Mutating a nanobody against a TIGR02265 family protein

The target is a TIGR02265 family protein from Myxococcaceae, possibly a single domain of it: MPAGMLNLPEDVARDLEARLAATTPEDTSRGLFFLGVLDAVRFLGGADAVKRCLELVGETADFMPMQTYPFPRFLRLSYVAAEQLSPLVGGHAAAQRQIGTQAMVDFLNSMFARDFVQQTGGDPRRLLELMHSGYRTALNFGERSVEWLGPKAGRVIMKRSLMPVPYNEGIIQSALEVAGVQDVQVRGQAQSLVDAIYDVSWS

The starting nanobody, numbered sequentially rather than by an antibody scheme: DVQLQASGGGSVQAGGSLRLSCVASQNLSRFHAMGWYRQVPGSQRERVALIILDITHEAGSVEGRFTISRDNAKNSIYLQMNNLKPEDSAVYYCRALLPGIYWGQGTQVTVSS

In silico complex, binder last:
């Protein structure tokens, strides 16, 4: 379904179309995260907002949590969801950040969380070093790494990330908060449509 | 919204024990992480213990002496503090997060030599 048929503002639709064009047939996301997008919409916008999202993208809410689905379906659902939430949270970027925060919640509720949490050992630096493996429980593409700038500051580098910067800011912010650090700062900067860096720090 | 009430502080001699409690106004199972922090005047709050899901981690400075635990039936988290030292004197705060971030009011722990 072309992005222009999703009832999105022109600039949002253009961005989505560019990201859809950057996908391959092998790119997938787990159904758990599709259900999480719908949970974010339900929590903030109610059952009517969920129904509108599903109708616009031609989806039903029958995703199986552990099954994988083509990533273009996740992109379309996430963008339509962000636009439903946009007036409630202060814009499309803020909505994408909230959906990203929900993805961290979804991960923590999944069967993947226990081993990941144990490996981080309550250490925010170890958490960032393991972020790639955490992302790979949800996605089968892209790369994540960290360059350290100091004991409590680093640069997360994401290559071939199909989601927009705010989405990943939400994930990084909430992950570090769960690790128990304070005064978390996350500032993402796109290097291209699909590459970005995220400067992070905490106190 | 959500309120956290910390209690159980007090004065104790070095080598003694205290148990702090933190009771939530809402069901604790809704939160994905909880912890205990402490603060000495003029310093930043320091993380003392963390529980994520059912996995616990205590700071190195209190390793083997402090234990965090959770009782969902009582809507409470606890910090068992054994073999207390004067440098453990601080205001202790509980924290719950995801969704949201919530702090309890502090409870004073004073350990005398």
């Amino acid at each position: 379904m072309p992005a222009g048929m999703l009832n999105l503002p022109e600039d949002v639709a253009r961005d989505l179309e560019a990201r859809l064009a950057a996908t391959t047939p092998e790119d997938t996301s787990r159904g758990l995260f599709f259900l999480g997008v719908l949970d974010a919409v339900r929590f903030l916008g109610g059952a009517d907002a969920v129904k509108r999202c599903l109708e616009l993208v031609g989806e039903t809410a029958d995703f199986m949590p552990m099954q994988t689905y083509p990533f273009p379906r996740f992109l379309r659902l996430s963008y339509v969801a962000a636009e439903q939430l946009s007036p409630l949270v202060g814009g499309h970027a803020a909505a994408q950040r909230q959906i990203g925060t929900q993805a961290m919640v979804d991960f923590l509720n999944s069967m993947f969380a226990r081993d990941f949490v144990q490996q981080t050992g309550g250490d925010p630096r170890r958490l960032l070093e393991l972020m790639h493996s955490g992302y790979r429980t949800a996605l089968n593409f892209g790369e994540r790494s960290v360059e350290w700038l100091g004991p409590k500051a680093g640069r997360v580098i994401m290559k071939r990330s199909l989601m927009p910067v705010p989405y990943n800011e939400g994930i990084i912010q909430s992950a570090l908060e769960v690790a128990g650090v304070q005064d978390v700062q996350v500032r993402g900067q796109a290097q291209s449509l699909v590459d970005a860096i995220y400067d992070v720090s905490w106190s | 919204d959500v309120q956290l009430q910390a209690s159980g502080g007090g004065s104790v001699q070095a080598g003694g024990s205290l148990r702090l409690s933190c009771v939530a106004s809402q069901n604790l199972s809704r939160f994905h992480a909880m912890g205990w922090y402490r603060q000495v005047p003029g310093s930043q709050r320091e993380r003392v213990a963390l529980i994520i899901l059912d996995i616990t981690h205590e700071a190195g400075s209190v390793e083997g002496r402090f234990t965090i635990s959770r009782d969902n039936a009582k809507n409470s988290i606890y910090l068992q503090m054994n073999n207390l030292k004067p440098e453990d004197s601080a205001v202790y705060y509980c924290r719950a997060l995801l969704p949201g971030i919530y702090w309890g009011q502090g409870t004073q722990v004073t350990v005398s030599s």

Every structure and binding outcome here comes from computed predictions, and none is measured.

1. What does I55L+R95I do to the starting design, our first incumbent? Binder I55 in CDR2 rests against target R114, V117 and Q118, while R95 in CDR3 only grazes target E177, G180, V181 and Q182. Result: The mutant is predicted to bind far worse. No reliable bound arrangement emerges, so contacts cannot tell us which mutation is responsible.

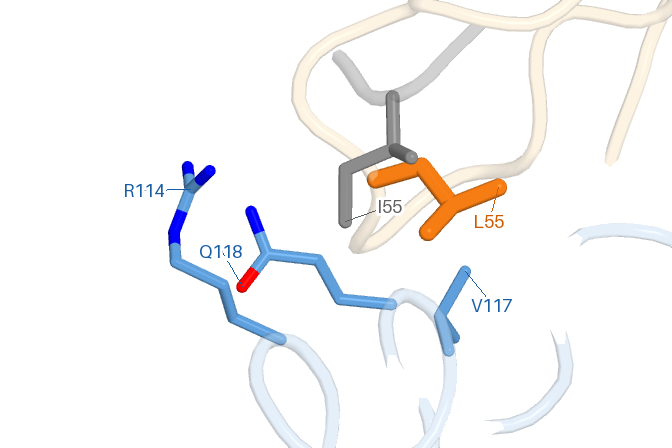
I55L overlaid on the incumbent's pose near target R114, V117 and Q118, with the old side chain gray, the new one orange and target residues blue. The close-ups each come from a single predicted structure, whose polar contacts are dashed; a bond that most other predictions lack is treated as absent in the text.

2. How does L53W+H57Q fare? Binder L53 touches target A113, and H57 lies against target G121 and G122, hydrogen bonding to the G121 backbone. Result: Predicted binding is greatly reduced, and the nanobody's placement is uncertain. Tryptophan may crowd the target helix, or glutamine may cover the glycine loop less well than a flat ring.

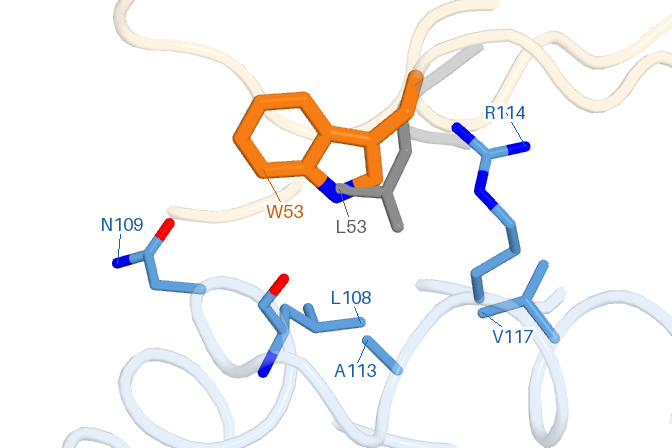
L53W overlaid on the incumbent's pose near target L108, A113 and R114.

3. What about I55M+L97Y? Binder I55 meets target R114, V117 and Q118, and L97 in CDR3 sits against target E177 and V178. Result: This pair is predicted to bind far worse, with no dependable complex to inspect. Flexible methionine or bulky tyrosine may fit poorly where a compact branched side chain sat.

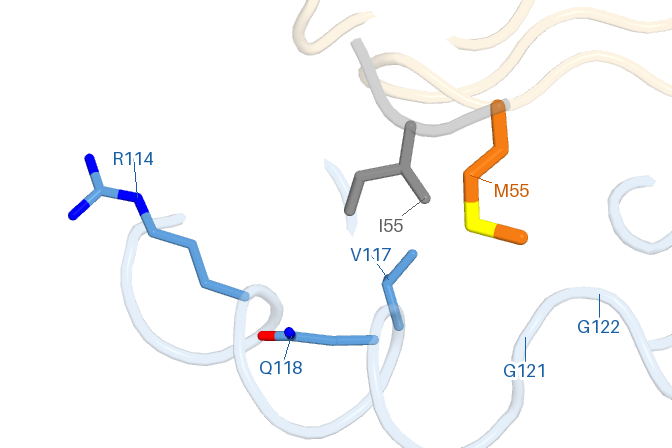
I55M with target R114, V117 and Q118.

4. What follows from D54Y+R95N? Binder D54 forms a salt bridge with target R114, and R95 brushes target E177 and G180 through Q182. Result: Predicted binding is sharply reduced, and no trustworthy pose is found. Tyrosine cannot form the salt bridge, which is a plausible cost, though shortening residue 95 could matter too.

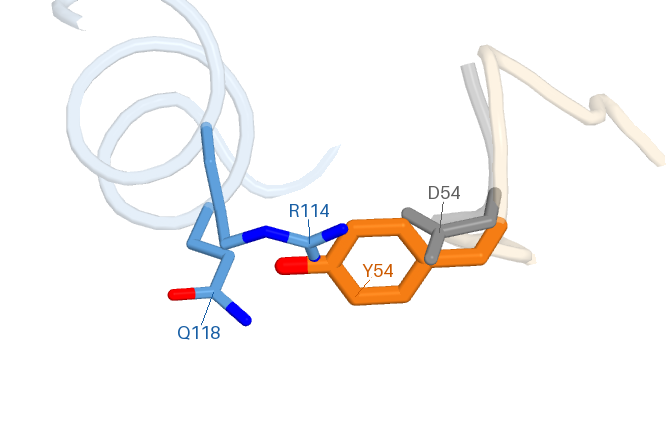
D54Y overlaid on the incumbent's pose near target R114 and Q118.

5. How does the interface respond to I52L+L53V? Binder I52 contacts target V117 and V178, and L53 contacts target A113. Result: The mutant is predicted to bind much worse and cannot be placed with confidence. Both positions stay hydrophobic, which suggests that side-chain shape matters in at least one of them.

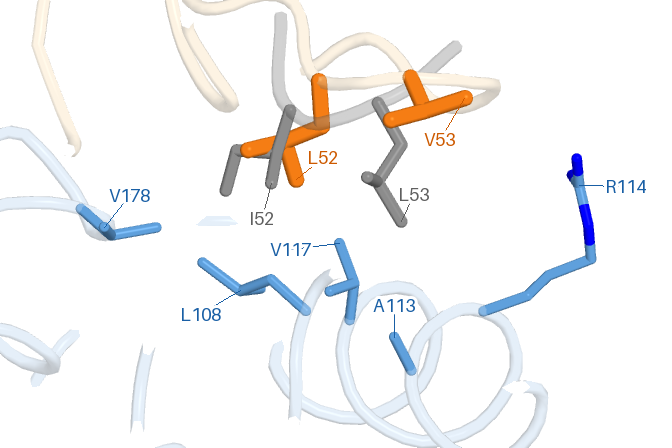
I52L+L53V overlaid on the incumbent's pose near target A113, V117 and V178.

6. What happens with L50I+L53R? These binder leucines lean on target A179 and A113, respectively. Result: Predicted binding is greatly reduced, leaving no reliable contacts to read. Arginine may be unwelcome beside a nonpolar alanine, but altered branching at position 50 could also contribute.

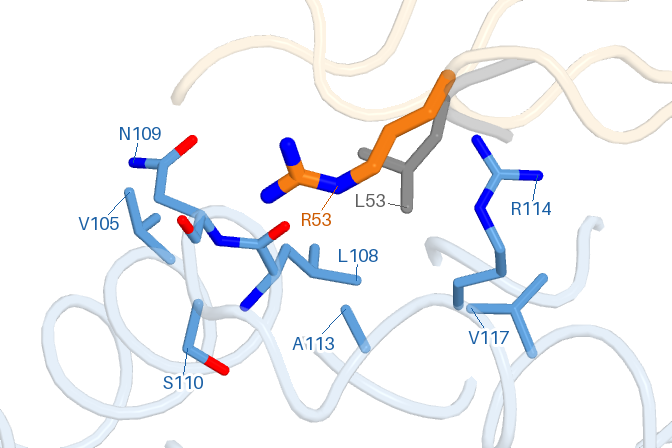
L53R overlaid on the incumbent's pose near target L108, A113 and R114.

7. Where does I52S+I55L lead? Binder I52 spans target V117 and V178, while I55 adjoins target R114, V117 and Q118. Result: The nanobody is predicted to bind far worse, and its docking is unresolved. Small, polar serine probably leaves the valines poorly covered, although I55L, also present in mutant 1, may share the blame.

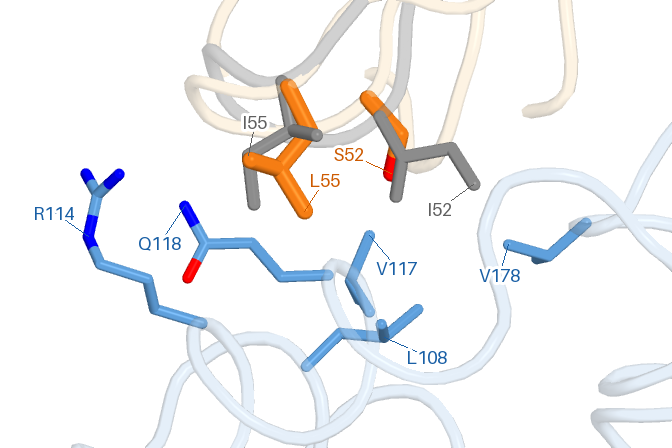
I52S+I55L overlaid on the incumbent's pose near target R114, V117, Q118 and V178.

8. What would you expect of L53R+I101Y? Binder L53 touches target A113, and I101 in CDR3 rests on target E177. Result: Predicted binding is greatly reduced. The pose shifts: R53 forms salt bridges with target D39 and D106, while Y101 keeps E177 and hydrogen bonds to the target D183 backbone. Binder H32 trades target L108 and N109 for F43, Q102 and V105, and binder A33 leaves target V178. The new polar contacts apparently do not make up for the displaced fit.

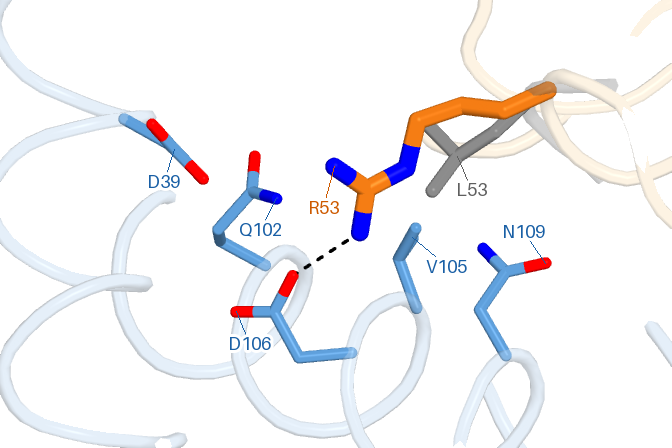
L53R near target D39 and D106, with the old binder overlaid on the new pose.

9. How does H32Q+P99R compare? Binder H32 in CDR1 touches target L108 and hydrogen bonds to N109, while P99 in CDR3 has no lasting target contact. Result: The mutant is predicted to bind better and becomes the incumbent. Q32 lies against target V105 and L108, and R99 meets target F43 and hydrogen bonds to Q102. Binder R95 gains a hydrogen bond to the target E177 backbone, although binder L98 loses target V105 and V178, and binder W103 loses target Q182. Arginine can lie along an aromatic ring while donating hydrogen bonds, which may explain the gain, but neither mutation is tested alone.

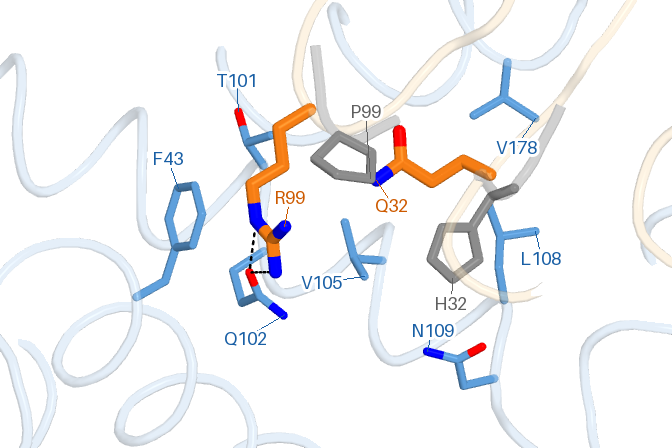
H32Q+P99R with target F43, Q102, V105 and L108.

10. What does A33E+I101V do to this incumbent? Binder A33 sits against target V178, and I101 against target E177. Result: Predicted binding is severely reduced, with no convincing pose. Glutamate may bring too much bulk and charge next to a valine and the acidic E177, and the shorter residue 101 may lose reach.

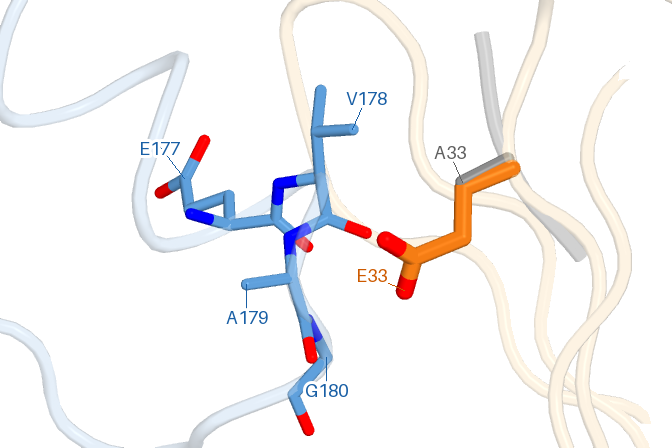
A33E overlaid on the incumbent's pose near target E177, V178 and A179.

11. And L53G+D54E? Binder L53 contacts target A113, and D54 pairs with target R114. Result: This mutant is predicted to bind far worse, and its position on the target is uncertain. The negative charge survives, so likelier causes are the missing leucine, a looser CDR2 or the extra length of glutamate.

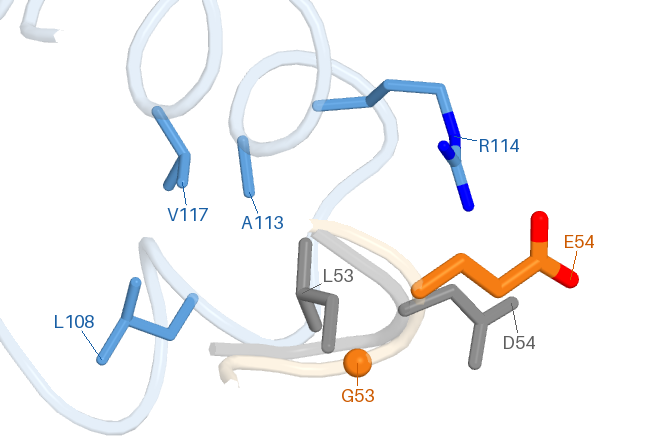
L53G+D54E overlaid on the incumbent's pose near target A113 and R114.

12. What comes of L53I+I101R? Binder L53 and I101 rest on target A113 and E177, respectively. Result: Predicted binding is greatly reduced. I53 still reaches A113, but R101 only skims target V184, and binder R95 and L97 lose their hold on E177. Binder Q32 swaps target V105 for a hydrogen bond to N109, while binder L97 and L98 pick up target G180 and S174. The losses around E177 point tentatively to the CDR3 mutation.

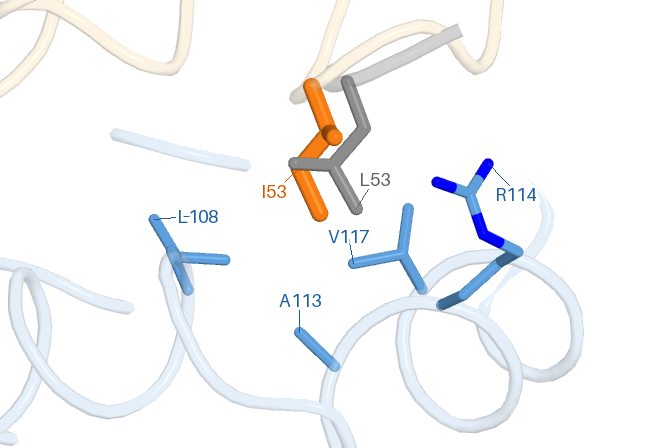
L53I with target L108, A113, R114 and V117.

13. How does H57W+G100R fare? Binder H57 lies against target G121 and G122 and hydrogen bonds to the G121 backbone, while G100 makes no consistent target contact. Result: Predicted binding is improved, and both mutations join the incumbent. W57 preserves the histidine's contacts and extends to target V117. Binder R95 adds contact with target G180 and a hydrogen bond to the V181 backbone, and binder Q32 hydrogen bonds to target S174. Tryptophan's broader ring, still carrying an NH donor, seems suited to the exposed backbone of the glycine loop. R100 finds no stable partner, though an indirect contribution remains possible.

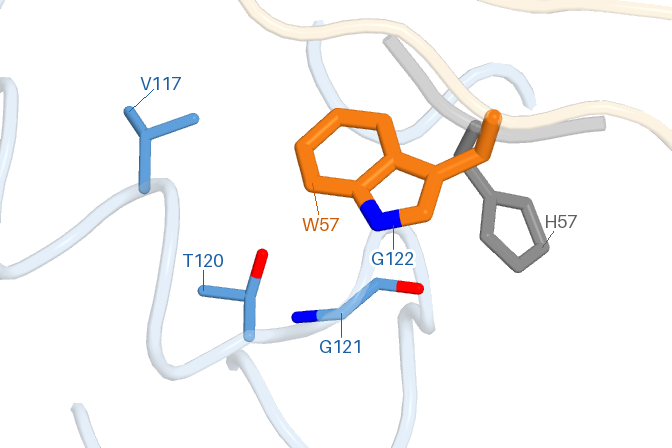
H57W with target V117, T120, G121 and G122.

14. What is the effect of L53F+I101E? Binder L53 now touches target A113 and R114, and I101 touches target E177. Result: The mutant is predicted to bind far worse. F53 reaches target L108, A113 and V117, but E101 has no persistent contact. Binder R95 loses target G180 and V181, and binder Q32 loses target S174. Repulsion between E101 and E177 may unsettle CDR3, or phenylalanine may nudge the whole interface.

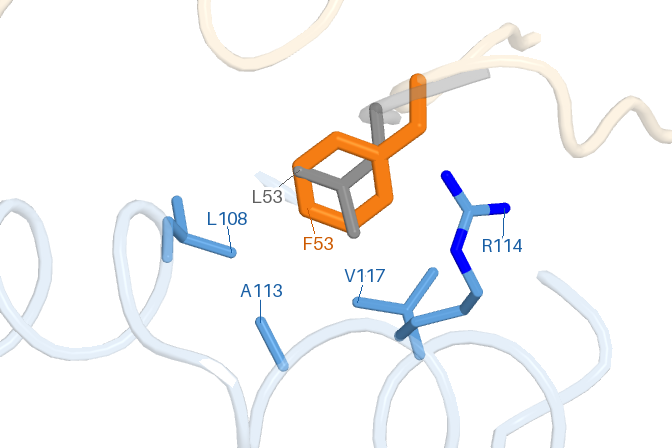
L53F with target L108, A113, R114 and V117.

15. What about I52M+I101R? Binder I52 spans target V117 and V178, and I101 lies on target E177. Result: Predicted binding is sharply reduced. R101 forms a salt bridge with E177, and binder L98 gains target S174 and V178, yet M52 leaves the valines for target L108. Binder Q32 loses target V105 and S174, and binder R95 loses its bond to the E177 backbone. The added charge pair seems unable to offset the disturbed packing.

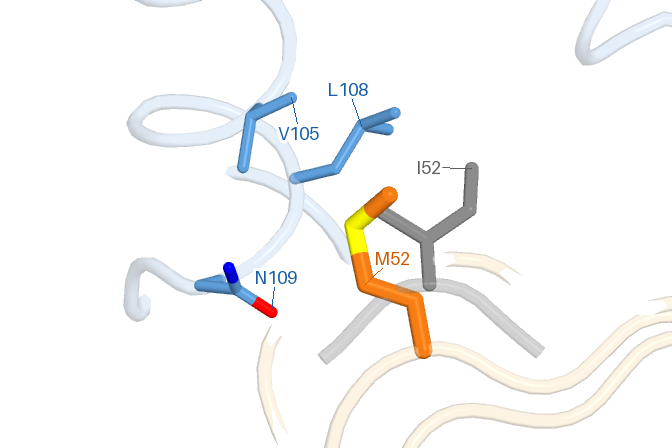
I52M near target V105, L108 and N109, with the old binder overlaid on the new pose.

16. Where does W57L+R95K take us? Binder W57 covers target V117, G121 and G122 and bonds to the G121 backbone. Binder R95 touches target G180 and hydrogen bonds to the E177 and V181 backbones. Result: The pair is predicted to bind much worse. L57 retains only a nonpolar contact with G121, K95 merely grazes arginine's former partners, and binder L53 loses target R114. Leucine has no side-chain donor, and lysine lacks arginine's forked donor group, so either could account for the drop.

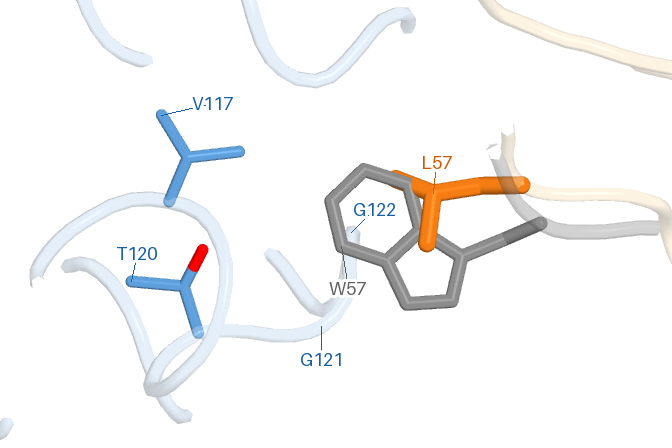
W57L with target V117, T120, G121 and G122.

17. How does I52Y+I101L turn out? Binder I52 contacts target V117 and V178, and I101 contacts target E177. Result: Predicted binding is greatly reduced, and no credible complex emerges. Tyrosine may be too large for the space by the valines, but its effect cannot be separated from that of I101L.

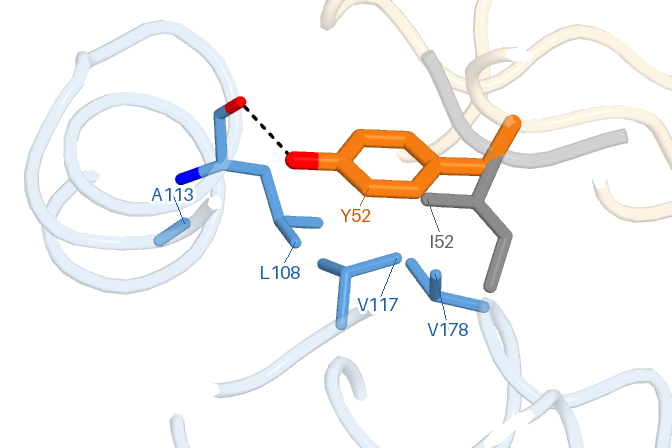
I52Y with target L108, A113, V117 and V178.

18. What happens with W57H+R99P, which restores two starting residues? Binder W57 covers target V117, G121 and G122, while R99 meets target F43 and hydrogen bonds to Q102. Result: The mutant is predicted to bind worse. H57 keeps the glycine contacts and the G121 backbone bond but loses V117, and P99 touches target T101 and V105 instead of F43 and Q102. Binder R95 loses target G180 and V181, and binder W103 loses the target Q182 contact it has in the incumbent. Since Q32 and R100 remain, W57, R99 or both appear to contribute to the incumbent's advantage.

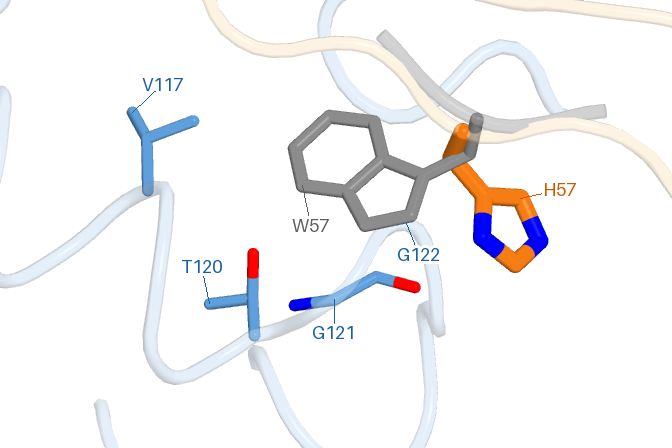
W57H with target V117, T120, G121 and G122.

The best design is mutant 13, which carries H32Q+H57W+P99R+G100R and is predicted to bind far better than the start: DVQLQASGGGSVQAGGSLRLSCVASQNLSRFQAMGWYRQVPGSQRERVALIILDITWEAGSVEGRFTISRDNAKNSIYLQMNNLKPEDSAVYYCRALLRRIYWGQGTQVTVSS

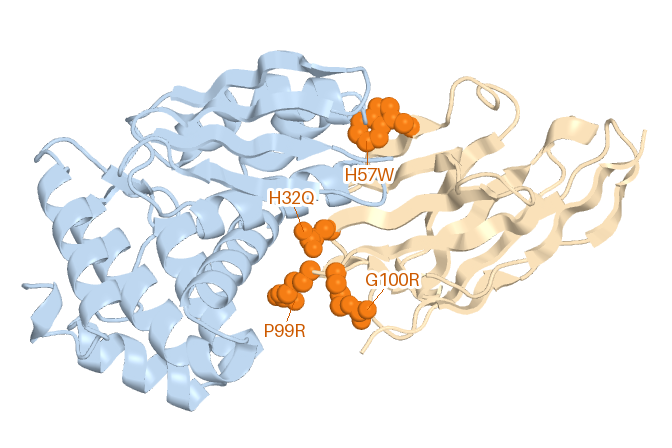
The whole final complex, with the target pale blue, the binder pale orange and side chains that differ from the start as orange spheres.

What, then, does this target want from a binder? The predictions favor closely fitting nonpolar side chains against its helices: binder A33, L50, I52, L53 and I55 around target A113, V117, V178 and A179, and binder L97 and I101 against target E177. They favor keeping binder D54 opposite target R114, and arginine at binder position 95 to bond with the target backbone. Binder framework residues Y37, R45, R47 and W103 also engage the target around G122 and A179 through Q182, but are untested.

The predicted gains accompany a broad ring with a hydrogen bond donor at binder position 57, over target V117, G121 and G122, and an arginine at 99 that reaches target F43 and Q102. Binder Q32, by target V105, L108 and S174, and the noncontacting R100 arrive alongside these. Because all mutations come in pairs, individual credit remains uncertain.

The predictions disfavor every tested pair that alters binder position 52, 53, 54, 55, 95 or 101, even conservatively, as well as the pair that puts an acid at 33. They also give no reward for new salt bridges that come at the expense of the existing fit.